Client: The target is a bacterial YtoQ family protein. What is its binding site like?

Consultant: It is a largely helical surface, with hydrophobic residues alongside charged ones. All structures here are computed, and each change in binding reflects a prediction of the variant's interface rather than a measurement.

Client: The target sequence is: MSDEKRVRDDLIIYAAGEIHSDWRDQLRGHLEELGIDIHVVGPQEVHDRSDSVGEDILGEQPAPVYRDLMGARVNTLRTRVLMQRADVCVAYFGPKYKQWNTALDAGAAIASGVPLILVRSEENVHALKELDALASLTVETLEQAAQAVAYIFE

The starting minibinder, 69 residues long, is: SRKLTREEKEELIRKFRNFEPPTDEELEQLAYLFADPNFDYADFGITEREYKIYRAFASAALMGLPDYR

Structure prediction before any mutation:
């Protein structure tokens, strides 16, 4: 089997979006159907782990403000590391949940030079018009996003 | 609703520039700051490209909150 060092063994999508639904599993399913071997990573999906990670690593903090600060720093480090390794960012603006974290991650992708695909329905067209102007591609469905990613790596 | 000092604006910008997760209050403050047509981003050392990213974030965040649209 050819060892292709120019393409890493693990292609990576950073999947920015809400962490309450199975949309990342849907995206993985579409990519699998298209035969692309790519890892889908993203924010920490376990709320309790995300909230506690600072104390889990550094020990109990003297006050809630320091616990929150340490957690924020660890989660920021995680996002920076994953975003720097990502080949593409897919930002999903679904029909539910607050979307400010998704917009923050989309901004981080653009600022980091990571190509950005926005997935949004028509009710978000107005709110996302400025982010649309900065994105590499905007699609309406996760299937369309998967198709675009698969094409890139044909 | 409260006016921010120069130092408070600088701290918010520093946090945002490092992509530190904002609180809901910080998000509102950042969104109002970047959406303000009188915001002199160059005075804070923000490039035009950075400002466009920050504005895109602010627009998306404000449209996602029920109190603003």
């Amino acid at each position: 089997m050819s060892d292709e060092k120019r393409v890493r063994d693990d292609l990576i999508i950073y999947a920015a979006g809400e962490i309450h639904s199975d949309w990342r599993d849907q995206l993985r399913g579409h990519l699998e159907e298209l035969g692309i071997d790519i890892h889908v990573v993203g924010p920490q999906e376990v709320h309790d782990r995300s909230d506690s990670v600072g104390e889990d690593i550094l020990g109990e903090q003297p006050a809630p403000v320091y616990r929150d600060l340490m957690g924020a720093r660890v989660n920021t480090l995680r996002t920076r590391v994953l975003m720097q390794r990502a080949d593409v960012c897919v930002a999903y603006f679904g029909p539910k949940y607050k979307q400010w974290n998704t917009a923050l991650d989309a901004g981080a992708a653009i600022a980091s030079g990571v190509p950005l695909i926005l997935v949004r329905s028509e009710e978000n067209v107005h709110a996302l018009k400025e982010l649309d102007a900065l994105a590499s591609l905007t699609v309406e469905t996760l299937e369309q996003a998967a198709q675009a990613v698969a094409y890139i790596f044909e | 609703s409260r006016k921010l000092t120069r130092e408070e604006k600088e701290e918010l910008i520093r946090k945002f520039r490092n992509f530190e997760p904002p609180t809901d209050e910080e998000l509102e403050q950042l969104a109002y700051l970047f959406a303000d047509p009188n915001f002199d981003y160059a005075d804070f050392g923000i490039t035009e490209r950075e400002y466009k990213i920050y504005r895109a974030f602010a627009s998306a965040a404000l449209m996602g909150l029920p109190d603003y649209r």

Each variant is compared with its parent, the best design so far. Binder Arg49, in helix 3, grazes target Ile110. Briefly, what does R49I do to binding?

Consultant: It impairs predicted binding, and the variant has no reliable placement on the target. A short, branched hydrocarbon may be a poor substitute for arginine's reach and polar tip.

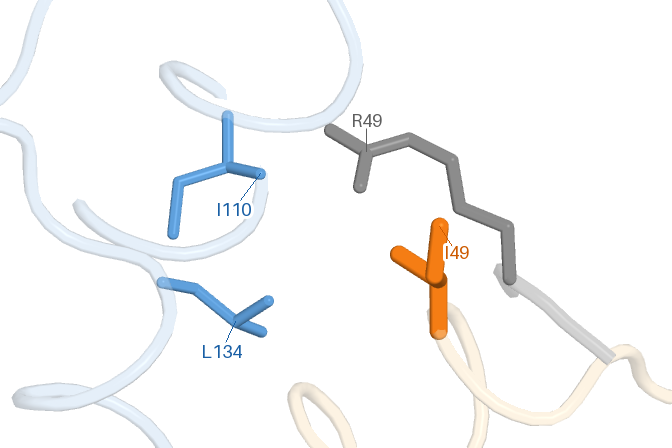
R49I beside target Ile110 and Leu134, with the old side chain gray, the new one orange and target residues blue. Only one of the repeated predictions is pictured each time, with dashes for its possible hydrogen bonds; the text counts only contacts that most of the models share.

Client: Binder Leu27, in helix 2, rests against target Trp100. L27Y would impair recognition: true?

Consultant: True, recognition is predicted to suffer. The pose becomes uncertain, perhaps because tyrosine's ring is too bulky for the space beside that tryptophan.

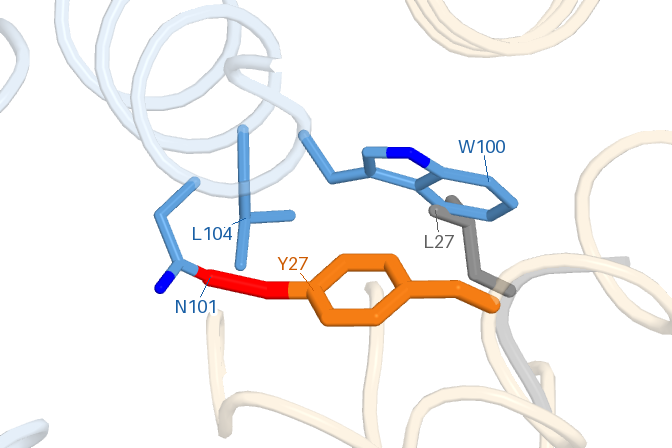
L27Y with target Trp100, Asn101 and Leu104.

Client: Phe19, in a binder loop, lies across target Leu104, Gly107, Ala108 and Ala111. Does F19L tend to improve or spoil binding?

Consultant: It tends to spoil it in the prediction, leaving no trustworthy pose. Glycine and alanines likely form a shallow patch that a flat ring covers better than leucine.

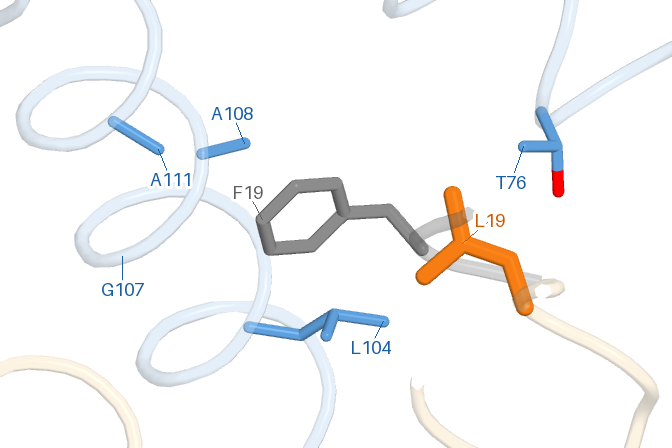
F19L with target Leu104, Gly107, Ala108 and Ala111.

Client: Gln29, in binder helix 2, has no steady target contact. Your verdict on Q29D: tighter, looser or the same?

Consultant: Probably looser, as modelled, with an unsettled pose. Contacts don't explain it, though aspartate generally suits helix interiors less well than glutamine.

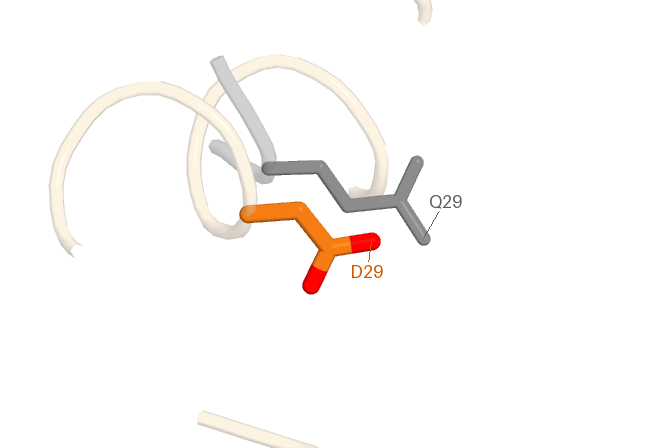
Q29D, with no target residue near enough to draw.

Client: Binder Lys52, in helix 3, brushes target Leu134, while the binder's loop residue Gly64 has no regular partner. Is K52E plus G64N positive, negative or null for affinity?

Consultant: Negative, most likely, by prediction. No dependable complex emerges. Either reversing a charge or losing glycine's flexibility could be responsible.

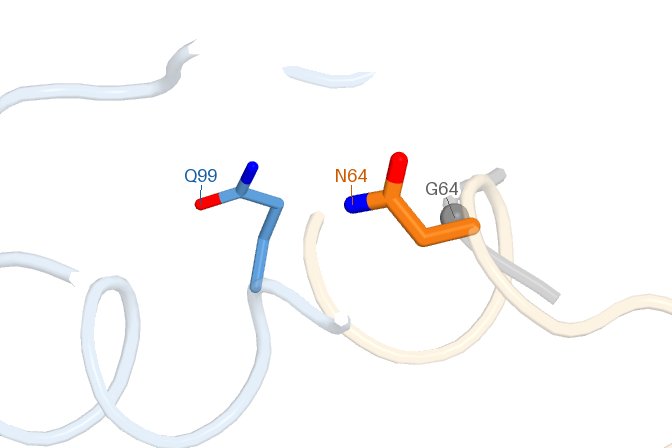
G64N near target Gln99.

Client: Ala60, in binder helix 3, lightly touches target Ala103, Ala127 and Leu128. Briefly, A60R and binding?

Consultant: The mutation impairs modelled binding and leaves the placement in doubt. Arginine is probably too large and polar for this mostly hydrophobic recess.

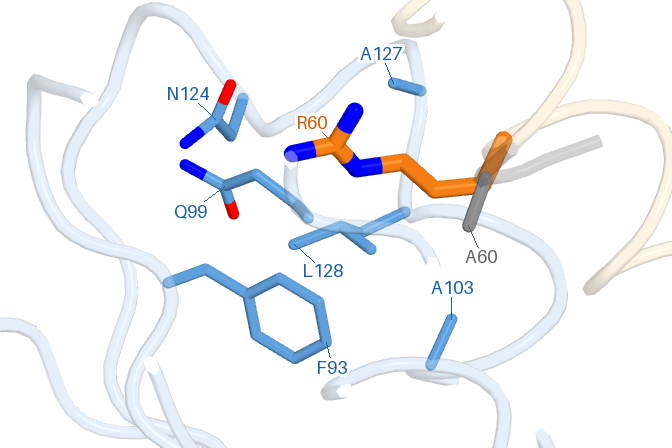
A60R laid onto the parent's pose, among target Phe93, Ala103, Ala127 and Leu128.

Client: Pro22, in a binder loop, makes no consistent contact, and binder Lys52 still skims target Leu134. P22F with K52E would impair recognition: true?

Consultant: True, according to the prediction, which finds no convincing pose. K52E is common to both unfavorable pairs, making it a suspect, but neither pair isolates it.

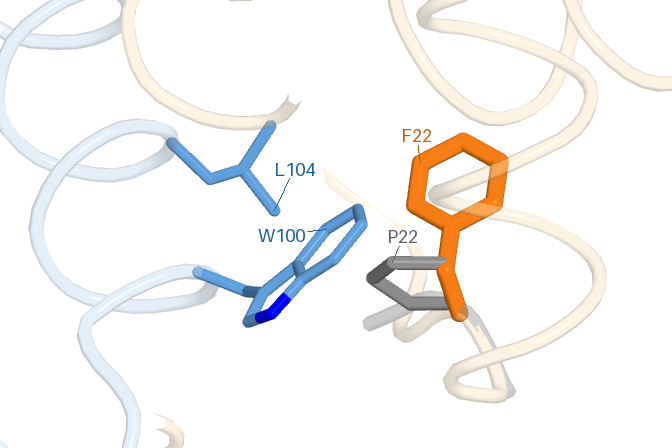
P22F with target Trp100 and Leu104.

Client: In the binder's loops, Pro21 sits against target Ala72, and Leu65 has no lasting contact. Do P21A and L65D together improve or spoil binding?

Consultant: They improve predicted binding, and both enter the parent. Ala21 makes a backbone hydrogen bond to target Thr76. Binder Glu28 now meets target Trp100, and binder Ala60 and Met63 meet target Phe93. Replacing proline may free the backbone to settle, while aspartate may suit an exposed loop, but their contributions can't be separated.

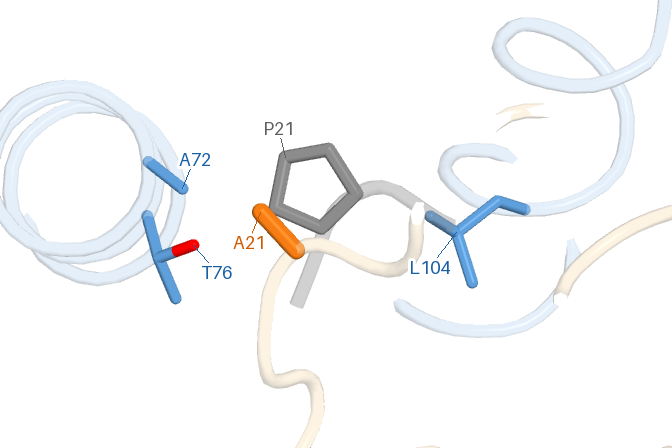
P21A with target Ala72, Thr76 and Leu104.

Client: Asp24 and Glu28, in binder helix 2, both lean on target Trp100. Your verdict on D24E with E28L?

Consultant: Looser, as computed, and without a credible pose. The fit around the tryptophan may depend on the length and polarity of these side chains, though either mutation could be at fault.

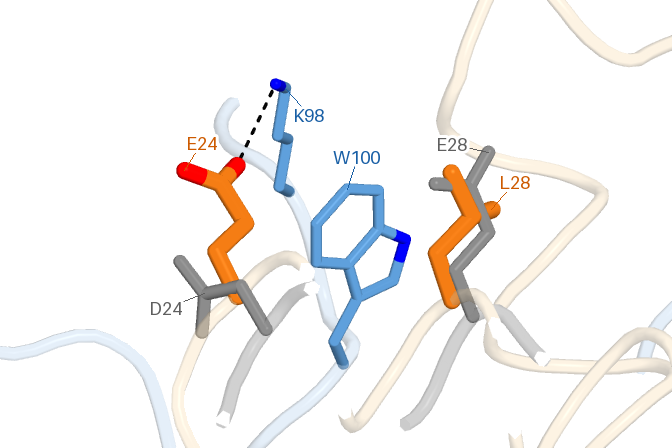
D24E and E28L with target Lys98 and Trp100.

Client: Ala56, in binder helix 3, nestles against target Glu130 and Leu131. How do you rate A56V for affinity?

Consultant: Strongly negative, the prediction says. The binder can't be placed reliably, suggesting that the helices approach too closely here to admit valine's branch.

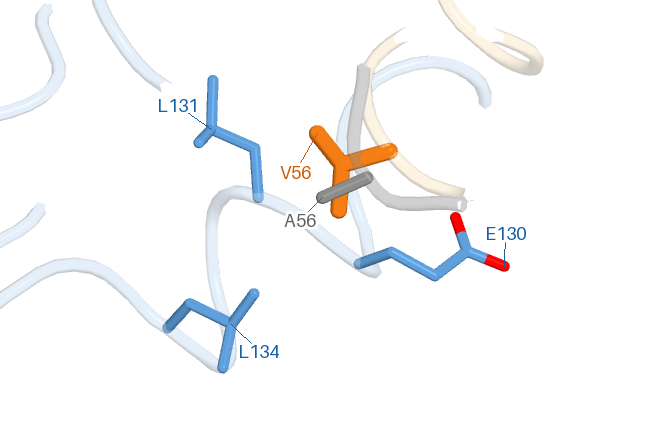
A56V with target Glu130, Leu131 and Leu134.

Client: Binder Pro22 now grazes target Leu104, and Ser59, in binder helix 3, hydrogen-bonds to target Glu130. Briefly, P22F plus S59G and binding?

Consultant: The pair improves predicted binding and is carried forward. Phe22 brushes target Ala72 and Leu104, Gly59 gives up the hydrogen bond and just reaches target Ala127, and binder Pro66 settles against target Tyr97. A larger hydrophobic side chain or a closer approach of the helix could help; neither mutation earns the credit alone.

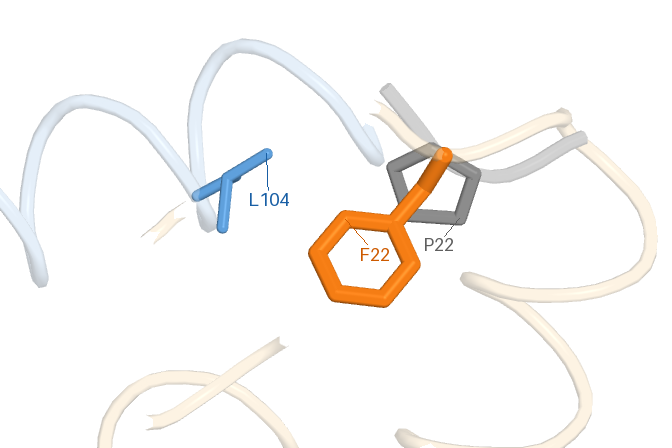
P22F beside target Leu104.

Client: Met63, in binder helix 3, fits among target Phe93, Asn124, Ala127 and Leu128. M63A would impair recognition: true?

Consultant: True, weaker recognition is expected. Alanine makes only glancing contact with target Lys98, Asn124 and Ala127, so it probably leaves empty a hollow that the long, flexible methionine fills.

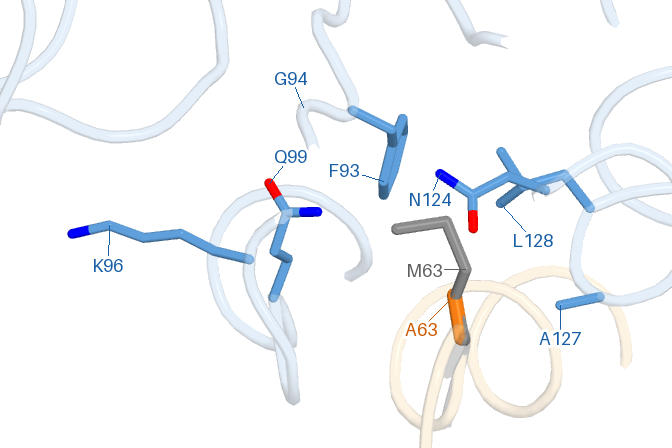
M63A with target Phe93, Asn124, Ala127 and Leu128.

Client: Binder Phe19 covers target Leu104, Gly107, Ala108 and Ala111, while Ile53, in binder helix 3, meets target Gly107, Ile110 and Ala111. Does F19M with I53Y tend to improve or spoil binding?

Consultant: It tends to spoil modelled binding. Met19 retains only target Ala108, and Tyr53 only target Gly107. Both lose packing, which suggests that this patch needs a matching shape as well as hydrophobicity.

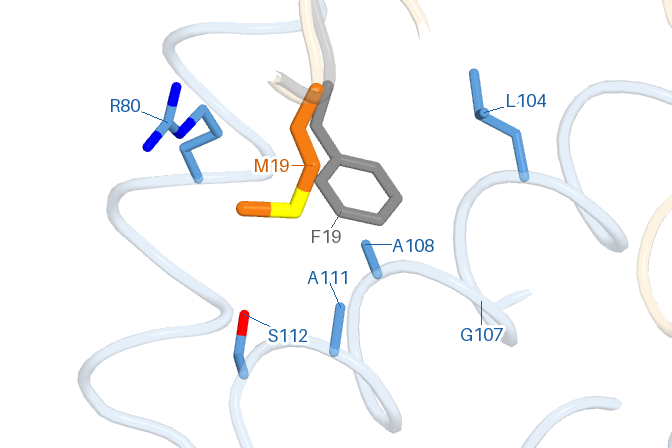
F19M with target Leu104, Gly107, Ala108 and Ala111.

Client: Asn18, in binder helix 1, has a backbone hydrogen bond to target Arg80. Is N18M tighter, looser or the same?

Consultant: Looser, by prediction. Methionine loses the bond and scarcely reaches the arginine. Asparagine may favor a local backbone shape that presents the bonding group.

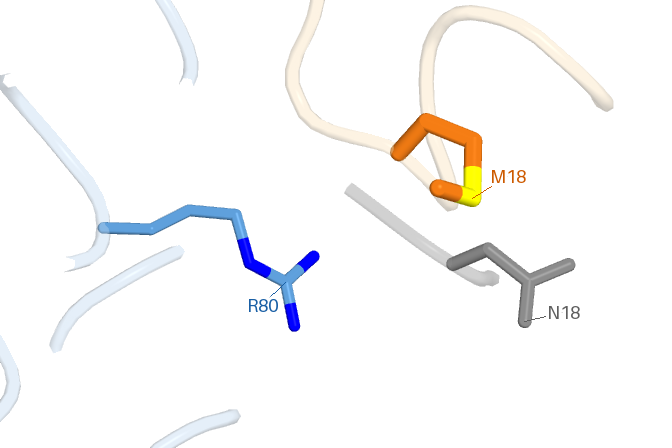
N18M beside target Arg80.

Client: Tyr54, in binder helix 3, has no persistent target contact. Is Y54A positive, negative or null for affinity?

Consultant: Positive in the prediction, so it joins the parent. Ala54 has no steady contact either, but binder Arg49 gains a hydrogen bond to the backbone of target Ile110, while binder Arg55 loses its packing against target Glu130. The effect seems indirect, perhaps a repositioning of the helix once the ring is gone.

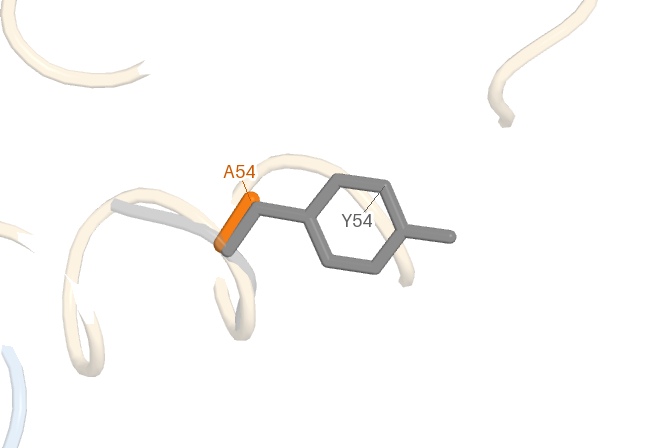
Y54A, with no target residue close enough to show.

Client: Gly64, in the binder's loop, now lightly touches target Tyr97. Briefly, G64N alone and binding?

Consultant: It improves computed binding and is kept. Asn64 hydrogen-bonds to the backbone of target Gly94, Lys96 and Tyr97. Binder Leu27 gains target Asn101, binder Met63 trades target Ala127 for Gln99, and binder Pro66 leaves target Tyr97. An amide both donates and accepts hydrogen bonds, which likely suits this target loop. The earlier setback with G64N may reflect the accompanying K52E or the different parent.

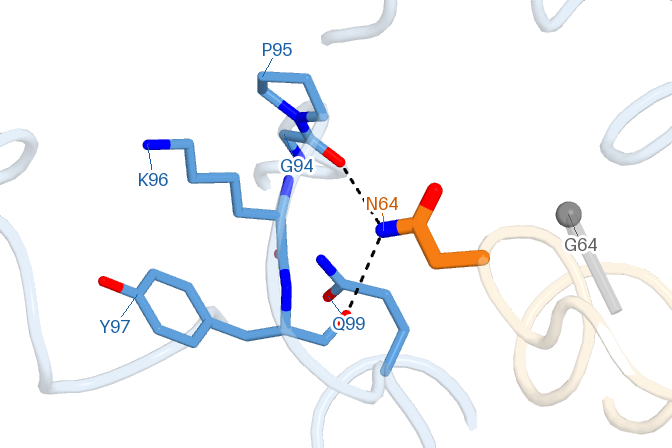
G64N with target Gly94, Lys96 and Tyr97.

Client: Binder Phe19 holds its hydrophobic patch and now has a backbone hydrogen bond to target Arg80; binder Ala60 rests on target Phe93 and Ala103. F19S with A60T would impair recognition: true?

Consultant: True, and the predicted loss is large, with no reliable pose left. Serine presumably uncovers the patch, and threonine may crowd the recess. That fits the earlier mutations at both positions, though the share of each is unknown.

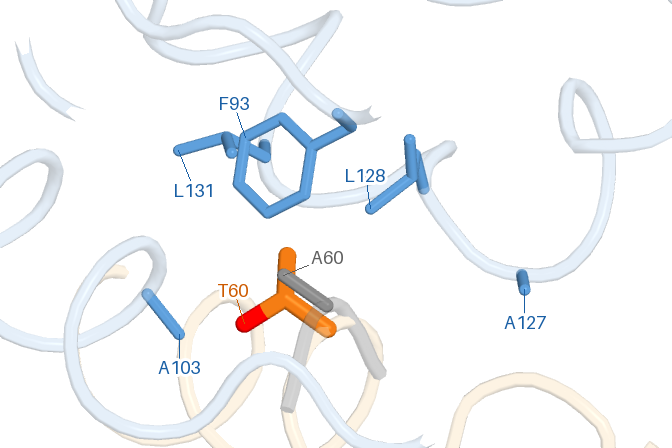
A60T with target Phe93, Ala103, Ala127, Leu128 and Leu131.

Client: Binder Lys52 now lies against target Leu134. Does K52E by itself improve or spoil binding?

Consultant: It is expected to spoil it. Glu52 only skims that leucine, and binder Arg49 loses its bond to target Ile110, although binder Phe19 gains packing against target Arg80. Lysine's longer hydrocarbon stem probably suits the leucine better, and a negative charge might draw Arg49 away.

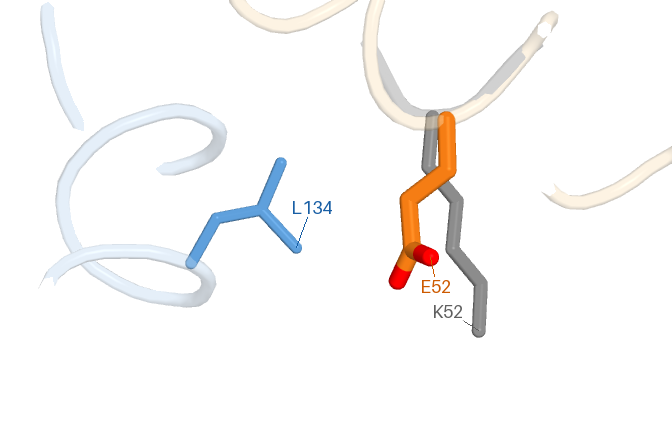
K52E beside target Leu134.

Client: Which design comes out best overall?

Consultant: The one carrying P21A, P22F, Y54A, S59G, G64N and L65D. Its interface is confidently modelled, and its predicted binding is far better than the starting design's. Its sequence is: SRKLTREEKEELIRKFRNFEAFTDEELEQLAYLFADPNFDYADFGITEREYKIARAFAGAALMNDPDYR

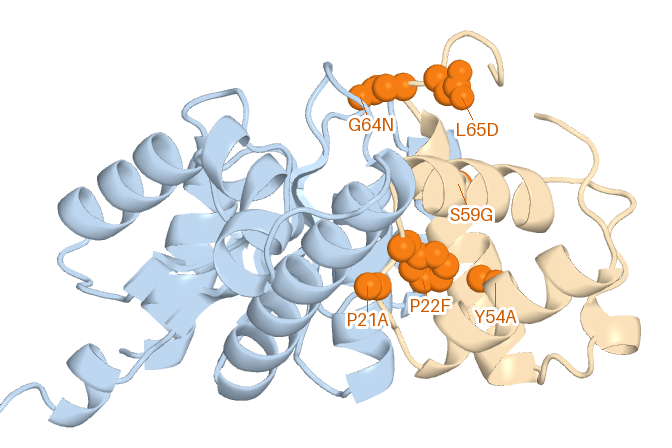
The final complex, with the target pale blue, the binder pale orange and side chains that differ from the start as orange spheres.

Client: What does this target want from a binder?

Consultant: The predictions favor a closely fitted hydrophobic center. Binder Phe19 lays a ring over the target helix from Leu104 to Ala111, supported by binder Phe16, Ile53 and Phe57. Binder Leu27 meets target Trp100 together with the acidic Asp24 and Glu28. In binder helix 3, small alanines suit positions 56 and 60, while a long methionine at 63 reaches target Phe93 and Leu128.

Around that center, they favor backbone hydrogen bonds from binder Asn18 or Phe19 to target Arg80, and an amide at binder position 64 for the target's loop backbone. Long, basic side chains line another edge: binder Arg49 bonds to target Ile110, binder Lys52 rests on target Leu134, and binder Arg55 forms a salt bridge with target Glu130. The binder's Ala54 seems to help indirectly, whereas its Ala21, Phe22, Gly59 and Asp65 have support only from paired mutations.

The predictions argue against enlarging the binder's Ala56, Ala60 or Leu27, removing the ring of Phe19, shortening Met63, swapping Asn18 or Arg49 for hydrophobic residues, or reversing the charge of Lys52.